# Designing a minibinder against spore photoproduct lyase

An exposed β-strand offers a partner backbone hydrogen bonds, but water offers them too, so a binder must also cover the surrounding nonpolar surface and accommodate nearby charges. That is the problem posed by this site on spore photoproduct lyase from Bacillales, possibly represented here by a single domain. All structures are computed, and every outcome reflects a predicted interface, not a measured affinity.

Target sequence: MKPFLPNLVYFEPGTSLFEERIEAAHKVARANYPLGFIVAPIYMHEGREEGYRELFERLYNVLKNTPLSNLSFELIQHRFTKPAKKVIQQRYPNTKPEMDGEKRKYKWGRYGIGKYVYQKDDAKVLEEMIKGYIYEYFPEVEMQYFT

Starting binder, 65 residues: QSSSFFENFIFLFIYSRKNRVEALKVFIEQFEELIKNLPEPSEEAEEFLEELKELLRDREERRSR

The two are predicted to dock like this:
């Protein structure tokens, strides 16, 4: 028996097997069901911009000949707590600057636990860049969320 | 030796529902299963999973009011 949508896949930029993993999206689109994607975490590091463009280009190549109904994307940015930062840095000392608290905005969580998110200016640049890629390949997109 | 779990992969969750709360719930379930089956534990991935669960709780509470 074959698993059905929804499916979690991962994309390793430059690999050749991604399209096989997203064939289920093509089947949903051909059946005229609403099609949605979550891309998470949105993670900023040198060279990642081209990886995001490649992701959407390859999604487009799979879906371009299929009517898309109620297409939506949700983009969830990377976030962590202050205690988790300490643990991560102790275990992964080569962590890139994206985990640097000085480059992140500290934000109070729901239960009084603070969280690190991208600074507002950096988040806006990241949001506009990724939404720009989405609109380039999927001008019919109905809803996009950047969380 | 890798520097960050998320540096190497972009995760894409594909769904066919209009309900964002249900979509996030299923994404979390599948992400949790993926990270439980990693050859080596990733505290970075586990922490992001917990952040996703908090986001889900927040969305569920907003819907119930």
């Amino acid at each position: 028996m074959k698993p059905f949508l929804p499916n979690l896949v991962y994309f390793e930029p430059g690999t050749s097997l991604f399209e096989e993993r997203i064939e289920a999206a093509h089947k949903v689109a051909r059946a005229n069901y609403p099609l949605g994607f979550i891309v998470a975490p949105i993670y900023m590091h040198e060279g990642r911009e081209e990886g995001y463009r490649e992701l959407f280009e390859r999604l487009y190549n799979v879906l371009k000949n299929t009517p898309l109904s109620n297409l939506s994307f949700e983009l969830i940015q990377h976030r962590f707590t202050k205690p988790a930062k300490k643990v991560i840095q102790q275990r992964y000392p080569n962590t890139k600057p994206e985990m640097d608290g000085e480059k992140r905005k500290y934000k109070w969580g729901r239960y009084g636990i603070g969280k690190y998110v991208y600074q507002k200016d950096d988040a806006k640049v990241l949001e506009e860049m990724i939404k720009g890629y989405i609109y380039e390949y999927f001008p019919e997109v109905e809803m996009q969320y950047f969380t | 030796q890798s520097s960050s779990f998320f540096e190497n992969f972009i995760f894409l969750f594909i769904y066919s529902r209009k309900n964002r709360v249900e979509a996030l719930k299923v994404f979390i379930e599948q992400f949790e299963e993926l990270i439980k089956n990693l050859p080596e534990p990733s505290e970075e991935a586990e922490e992001f999973l917990e952040e996703l669960k908090e986001l889900l709780r927040d969305r569920e509470e907003r819907r119930s009011r």

The binder's strand, residues 10–15, pairs with target strands around Val9 and Ile38. Its first helix lies over target Leu8, and its second runs past target Ile88, Ile76 and Arg110. Each step makes substitutions in the incumbent, the best binder so far, and is judged against it.

Step 1. Ser2→Gln/Leu12→Phe is predicted to impair binding. Binder loop position 2 only grazes the target in either form. On the strand, Phe12 keeps the backbone bond to target Val9 and adds one to Ile38, but trades packing on target Phe18 for Val39 and Leu55. The ring may fit this nonpolar pocket less comfortably than leucine. The starting design remains the incumbent.

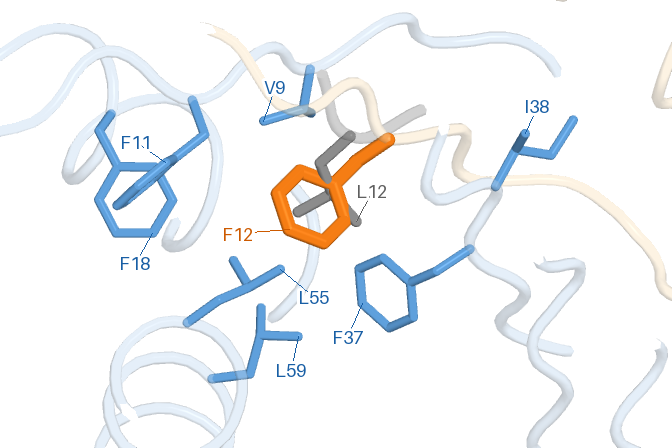
Leu12→Phe near target Val9, Phe18, Phe37 and Leu55, with the old side chain gray, the new one orange and target residues blue. Dashes in these pictures mark polar contacts in a single prediction; the discussion ignores those that don't recur across predictions.

Step 2. Tyr15→Arg/Glu47→Leu is predicted to improve binding. At the strand's end, Arg15 gives up tyrosine's packing on target Phe37 and Ile38, keeps the hydrogen bonds to Gly36 and Ser72, and adds one to the Pro34 backbone. In the second helix, Leu47 loses a hydrogen bond to target Thr81 but extends its packing from Ala84 to Phe80 and Ile88. Either change could be responsible, and both are carried forward.

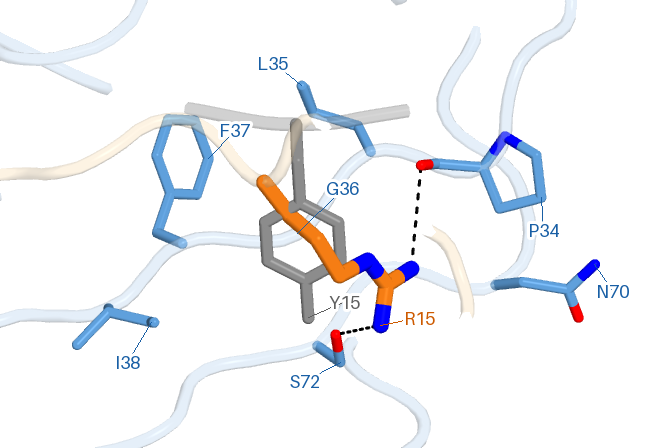
Tyr15→Arg beside target Pro34, Gly36 and Ser72.

Step 3. A large loss of binding is predicted for Glu7→Ile/Glu44→Asn. Binder loop residue 7 leaves target Tyr43 and His45 for Lys96 and Pro97, and binder Ser4 also lets go of Tyr43. Asn44, in the second helix, packs on target Ile88 where glutamate made little contact. The loop's lost hold on target Tyr43 may outweigh that gain.

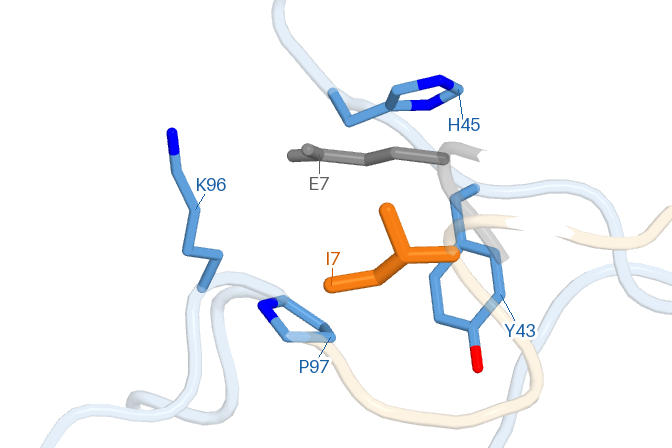
Glu7→Ile among target Tyr43, His45, Lys96 and Pro97.

Step 4. Glu7→Tyr/Phe48→Asp is predicted to destabilize the complex severely. The model cannot place this variant reliably, so its contacts are unknown. In the incumbent, Phe48 projects from the second helix onto target Ala40, Pro41 and His78. Putting a carboxylate there would plausibly carry a steep desolvation cost, although disturbing binder Glu7 could also contribute.

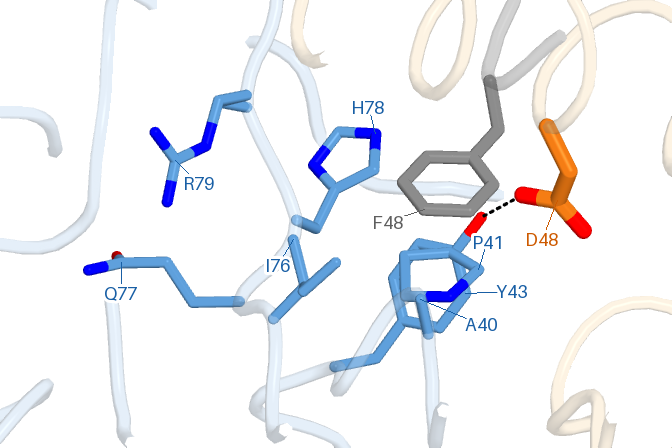
Phe48→Asp with target Ala40, Pro41 and His78.

Step 5. With Gln30→Arg/Glu44→Ile, predicted binding is greatly impaired. From the first helix, Gln30 hydrogen-bonds to the backbone of target Asn7 and Leu8, whereas Arg30 finds no lasting partner. Glutamine's amide can both donate and accept hydrogen bonds; arginine's longer side chain only donates. Ile44 gains packing on target Phe4, Ile88 and Tyr92, but the binder shifts and its loop loses contacts with target Pro41 and Tyr43.

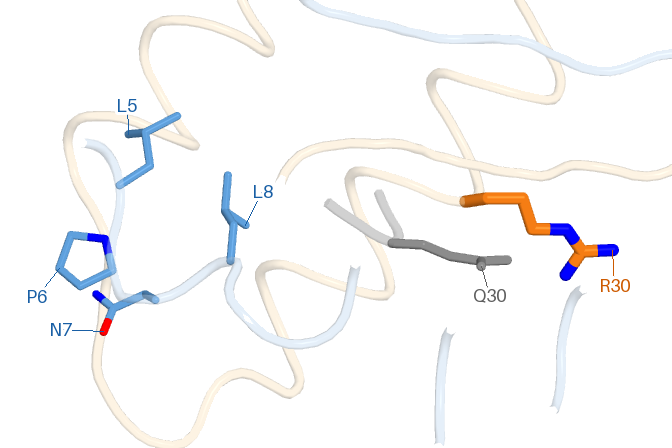
Gln30→Arg alongside target Leu5, Pro6, Asn7 and Leu8.

Step 6. Ile10→Phe/Leu47→Arg is predicted to destabilize the complex. Phe10 preserves the strand's contacts with target Phe11, Gly51 and Tyr52 and also reaches His45. Arg47 keeps only target Ile88, giving up Phe80 and Ala84. That lost packing is the more visible cost, and a long cationic side chain may suit the patch poorly.

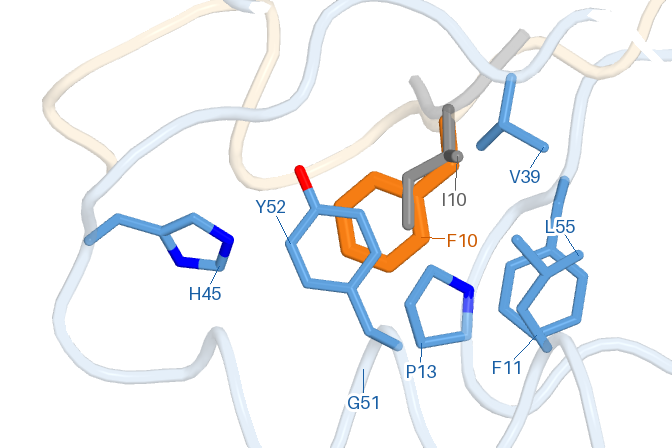
Ile10→Phe against target Phe11, His45, Gly51 and Tyr52.

Step 7. For Asn8→Trp/Phe27→Leu, the prediction is a sharply destabilized complex. No dependable binding arrangement emerges. Binder Asn8 only brushes the target just before the strand, while Phe27, in the first helix, covers target Leu8, Ile38 and Ala40. Leucine may leave that surface underfilled, or tryptophan may crowd the loop.

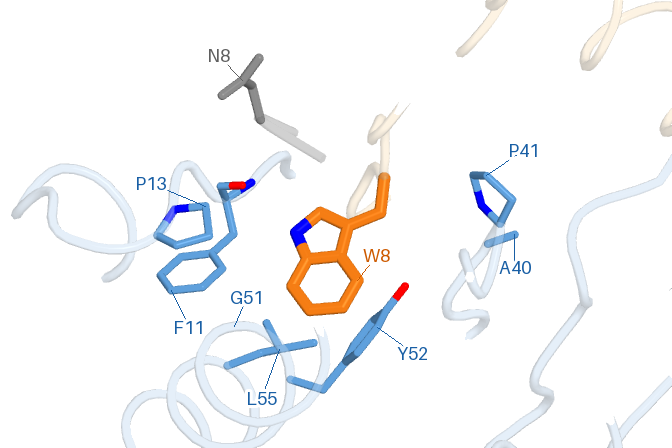
Asn8→Trp near target Phe11 and Pro13, with the variant laid onto the earlier design's pose.

Step 8. Ser4→Phe/Glu51→Asn is predicted to impair binding substantially. Phe4 has no hydroxyl to continue serine's hydrogen bond to target Tyr43. In the second helix, Glu51 packs along target Arg79, Phe80 and Thr81 and hydrogen-bonds to Thr81, but the shorter, neutral asparagine hardly reaches them. Two separate polar attachments thus disappear together.

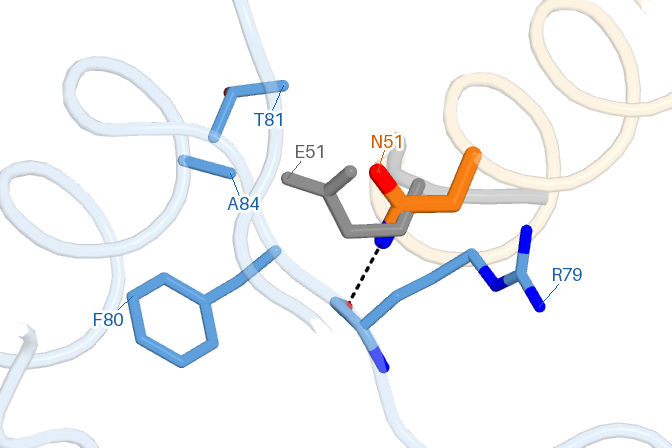
Glu51→Asn facing target Arg79, Phe80 and Thr81.

Step 9. Leu47→Asp/Glu50→Trp is predicted to stabilize the complex. Asp47 gives up target Ile88 but keeps Phe80 and Ala84 and hydrogen-bonds to both the side chain and backbone of Thr81, a natural role for a short carboxylate. One turn along, Trp50 exchanges Ala84 packing and a salt bridge to target Arg91 for packing on Tyr111 and Ile113. Binder Glu43 now pairs with that arginine, and binder Glu51 with target Lys115. Both substitutions enter the incumbent, their separate contributions unknown.

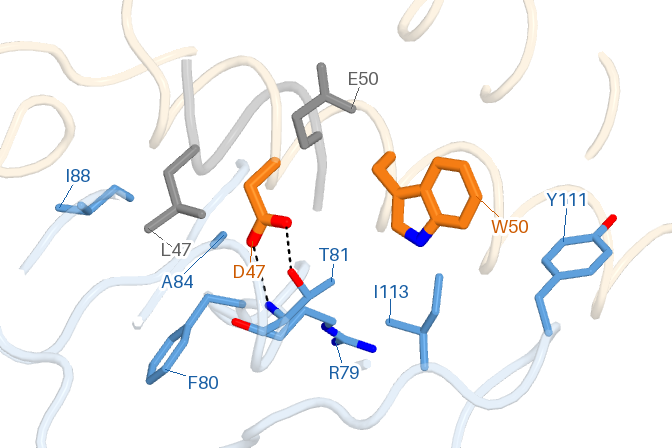
Leu47→Asp and Glu50→Trp with target Phe80, Thr81, Ala84, Tyr111 and Ile113.

Step 10. Improved binding is predicted for Phe13→Tyr/Arg17→His. On the strand, Tyr13 contacts target Asn7, Leu8 and Ile38 just as phenylalanine does, and loop residue 17 stays peripheral. Nearby, binder Ile14 and Ser16 gain packing on target Ala24 and Val28, respectively. The strand may settle more snugly, but the substituted residues' own contacts do not explain the gain. This variant becomes the incumbent.

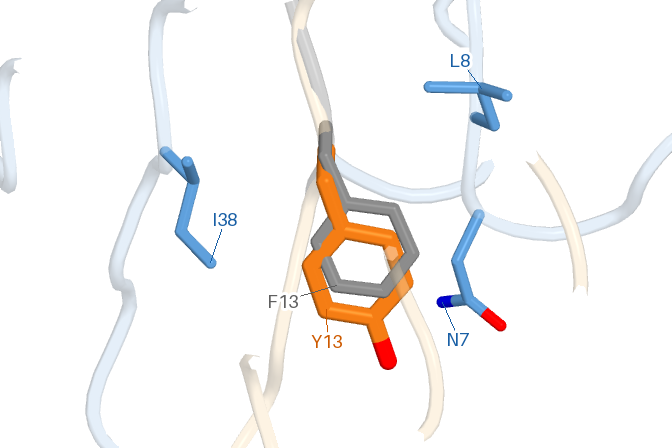
Phe13→Tyr beside target Asn7, Leu8 and Ile38.

Step 11. Leu12→Ile/Glu44→Met is predicted to impair binding. Ile12 retains its backbone bond to target Val9 but no longer packs on it, touching Leu55 instead. Met44 gains target Ile88, Pro97 and Met99, while the binder's loop loses packing on target Tyr43 and His78. As in steps 3 and 5, more contact at position 44 accompanies a loosened loop, though no cause is isolated.

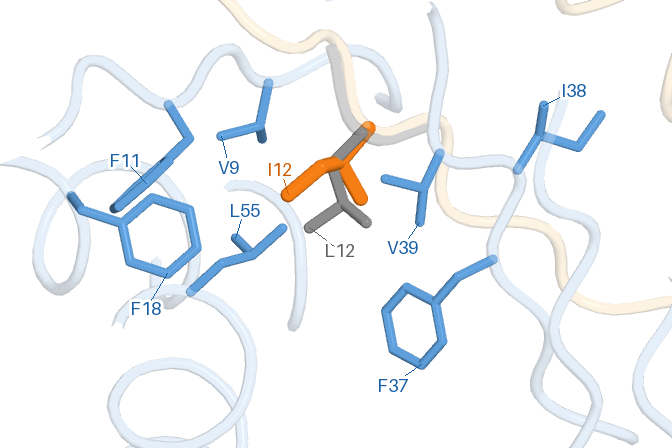
Leu12→Ile among target Val9, Phe18, Phe37 and Leu55.

Step 12. The model expects Arg15→Glu/Glu61→Asn to destabilize the complex. Glu15 keeps the backbone pairing with target Gly36 but loses the hydrogen bond to Ser72, which both tyrosine and arginine make. Near the second helix's end, neutral Asn61 cannot maintain the salt bridge to target Arg110. Either loss could account for the result.

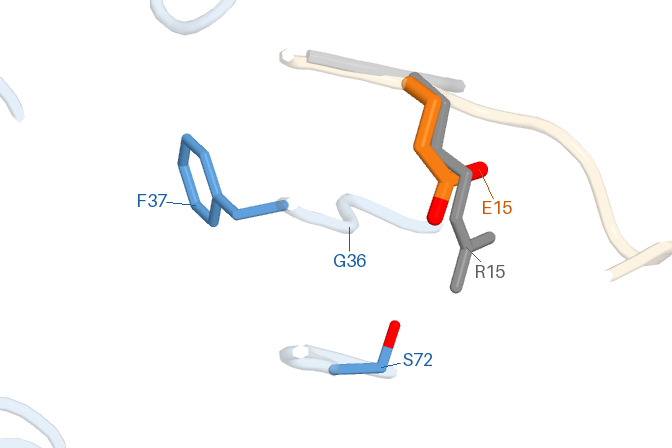
Arg15→Glu next to target Gly36, Phe37 and Ser72.

Step 13. Phe11→Leu/Ile14→Gln is predicted to impair binding. Leu11 keeps target Leu8 but loses Tyr10 packing and the backbone bond to Ala40. Gln14 abandons isoleucine's packing on target Ile22, Ala24, Ala25 and Phe37, and its backbone pairs with Gly36 instead of Asn7. The whole binder shifts, suggesting that these nonpolar side chains help hold the strand in register.

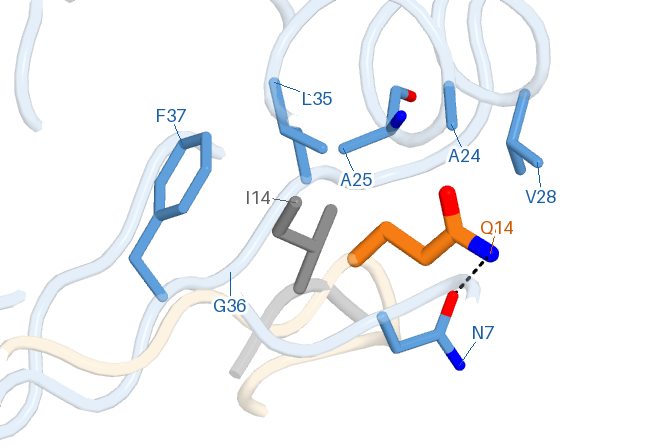
Ile14→Gln with target Asn7, Ala24, Ala25, Gly36 and Phe37.

Step 14. Leu12→Ile/Leu34→Tyr yields a complex predicted to be less stable. Ile12 again trades packing on target Val9 for Leu55. In the first helix, Tyr34 keeps target Leu5 but loses Leu8, as does binder Tyr13. The repeat raises suspicion that branching next to the backbone is awkward at position 12, but uncovering target Leu8 is also a plausible cost.

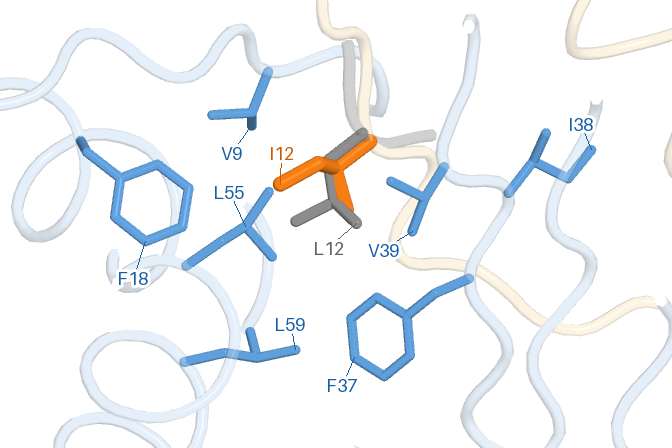
Leu12→Ile near target Val9, Phe18, Phe37, Leu55 and Leu59.

Step 15. Glu43→Phe/Asp47→Ile is predicted to destabilize the complex. Phe43 packs on target Val87, Ile88 and Tyr92 but forfeits the Arg91 salt bridge. Ile47 contacts target Ala84 and Ile88 and leaves Thr81, which binder Glu51 takes up. Binder Trp50 also loses target Tyr111 and Ile113. Leucine is accepted at position 47 in step 2, so nonpolar character there is not a sufficient explanation; the wider rearrangement may matter more.

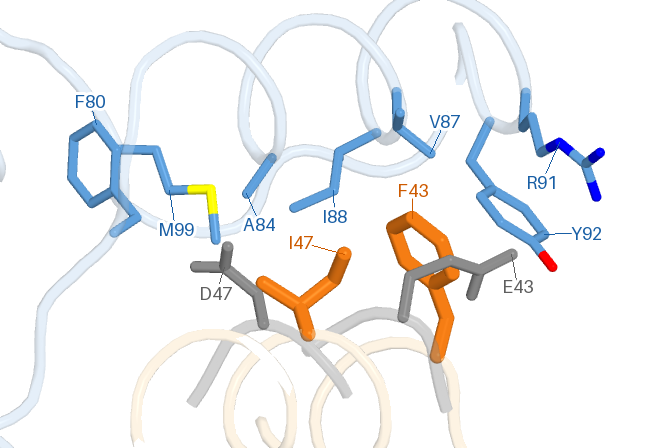
Asp47→Ile and Glu43→Phe along target Phe80, Ala84, Ile88, Arg91 and Tyr92.

Step 16. Phe6→Leu/Phe11→Asn is predicted to impair binding severely. The binder moves, and loop residue 6 leaves target Tyr43 and His78 for a patch including Val39, Tyr52 and Leu55. Asn11 loses the packing on target Leu8 and Tyr10, and its backbone pairs with Ile38 instead of Ala40. Removing both rings appears to let the strand slip.

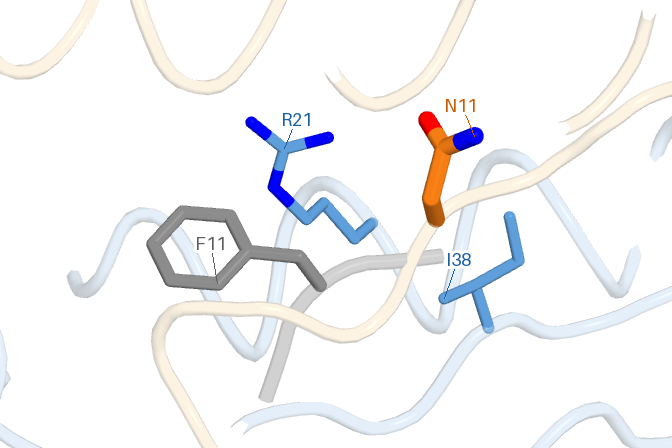
Phe11→Asn with target Arg21 and Ile38, the old binder laid onto the new pose.

Step 17. Phe11→Trp/Leu34→Phe is expected to destabilize the complex. Trp11 preserves phenylalanine's contacts, but Phe34 leaves target Leu5 and Leu8 for Tyr10. Binder Arg57 is no longer close to the like-charged target Arg110, which should if anything help. As in step 14, a ring at position 34 fails to cover target Leu8, though tryptophan's bulk may contribute.

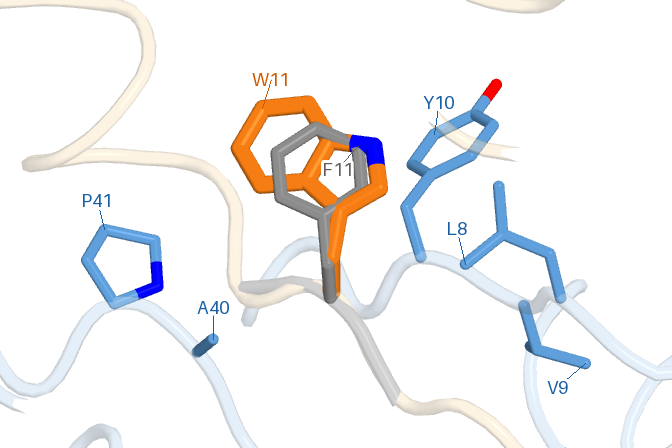
Phe11→Trp beside target Leu8, Tyr10 and Ala40.

Step 18. Leu12→Pro/Ile14→Pro is predicted to impair binding. Proline lacks the amide hydrogen needed for regular strand pairing, and the backbone bonds to target Val9 and Asn7 vanish. In the displaced binder, Pro12 lies against target Arg21, Ala24, Ala25 and Phe37, and Pro14 against Val28, apparently too little to compensate.

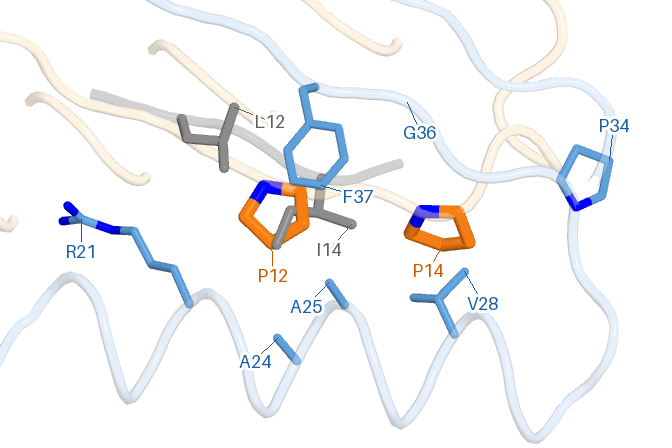
Leu12→Pro and Ile14→Pro near target Ala24, Ala25, Val28 and Phe37, the old binder laid onto the new pose.

The best design overall comes from step 10 and differs from the start by Phe13→Tyr/Tyr15→Arg/Arg17→His/Glu47→Asp/Glu50→Trp. Its interface is confidently modelled, and it is predicted to bind far better than the starting design.

Final binder: QSSSFFENFIFLYIRSHKNRVEALKVFIEQFEELIKNLPEPSEEAEDFLWELKELLRDREERRSR

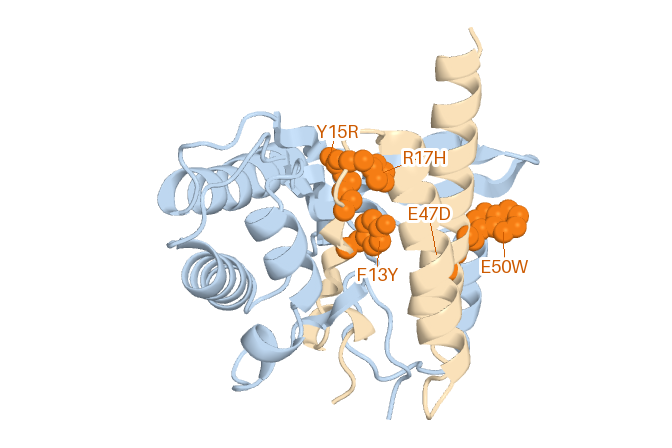
The whole final complex, with the target pale blue, the binder pale orange and side chains that differ from the start as orange spheres.

Because substitutions come in pairs, single-position preferences remain inferences. The predictions favor a binder strand with intact backbone pairing: Ile10 against target Tyr52, phenylalanine at 11 over target Leu8 and Tyr10, and aliphatic Leu12 and Ile14 facing target Phe37. They favor an aromatic ring at binder 13 and a side chain at 15 that reaches target Ser72. Binder Phe6, Phe27, Leu34 and Phe48 supply the surrounding nonpolar cover, Glu7 rests on target Tyr43 and His45, and Gln30 bonds to the target backbone.

Along the second helix, the predictions favor Asp47 at target Thr81 together with Trp50 on target Tyr111 and Ile113. They also favor acidic residues facing the target's positive charges: binder Glu43 at Arg91, Glu51 and Glu54 at Lys115, and Asp58 and Glu61 at Arg110. They argue against proline in the strand, polar side chains at binder 11, 14 or 48, rings at 34, and trading established polar bonds for extra nonpolar contact without checking the rest of the interface.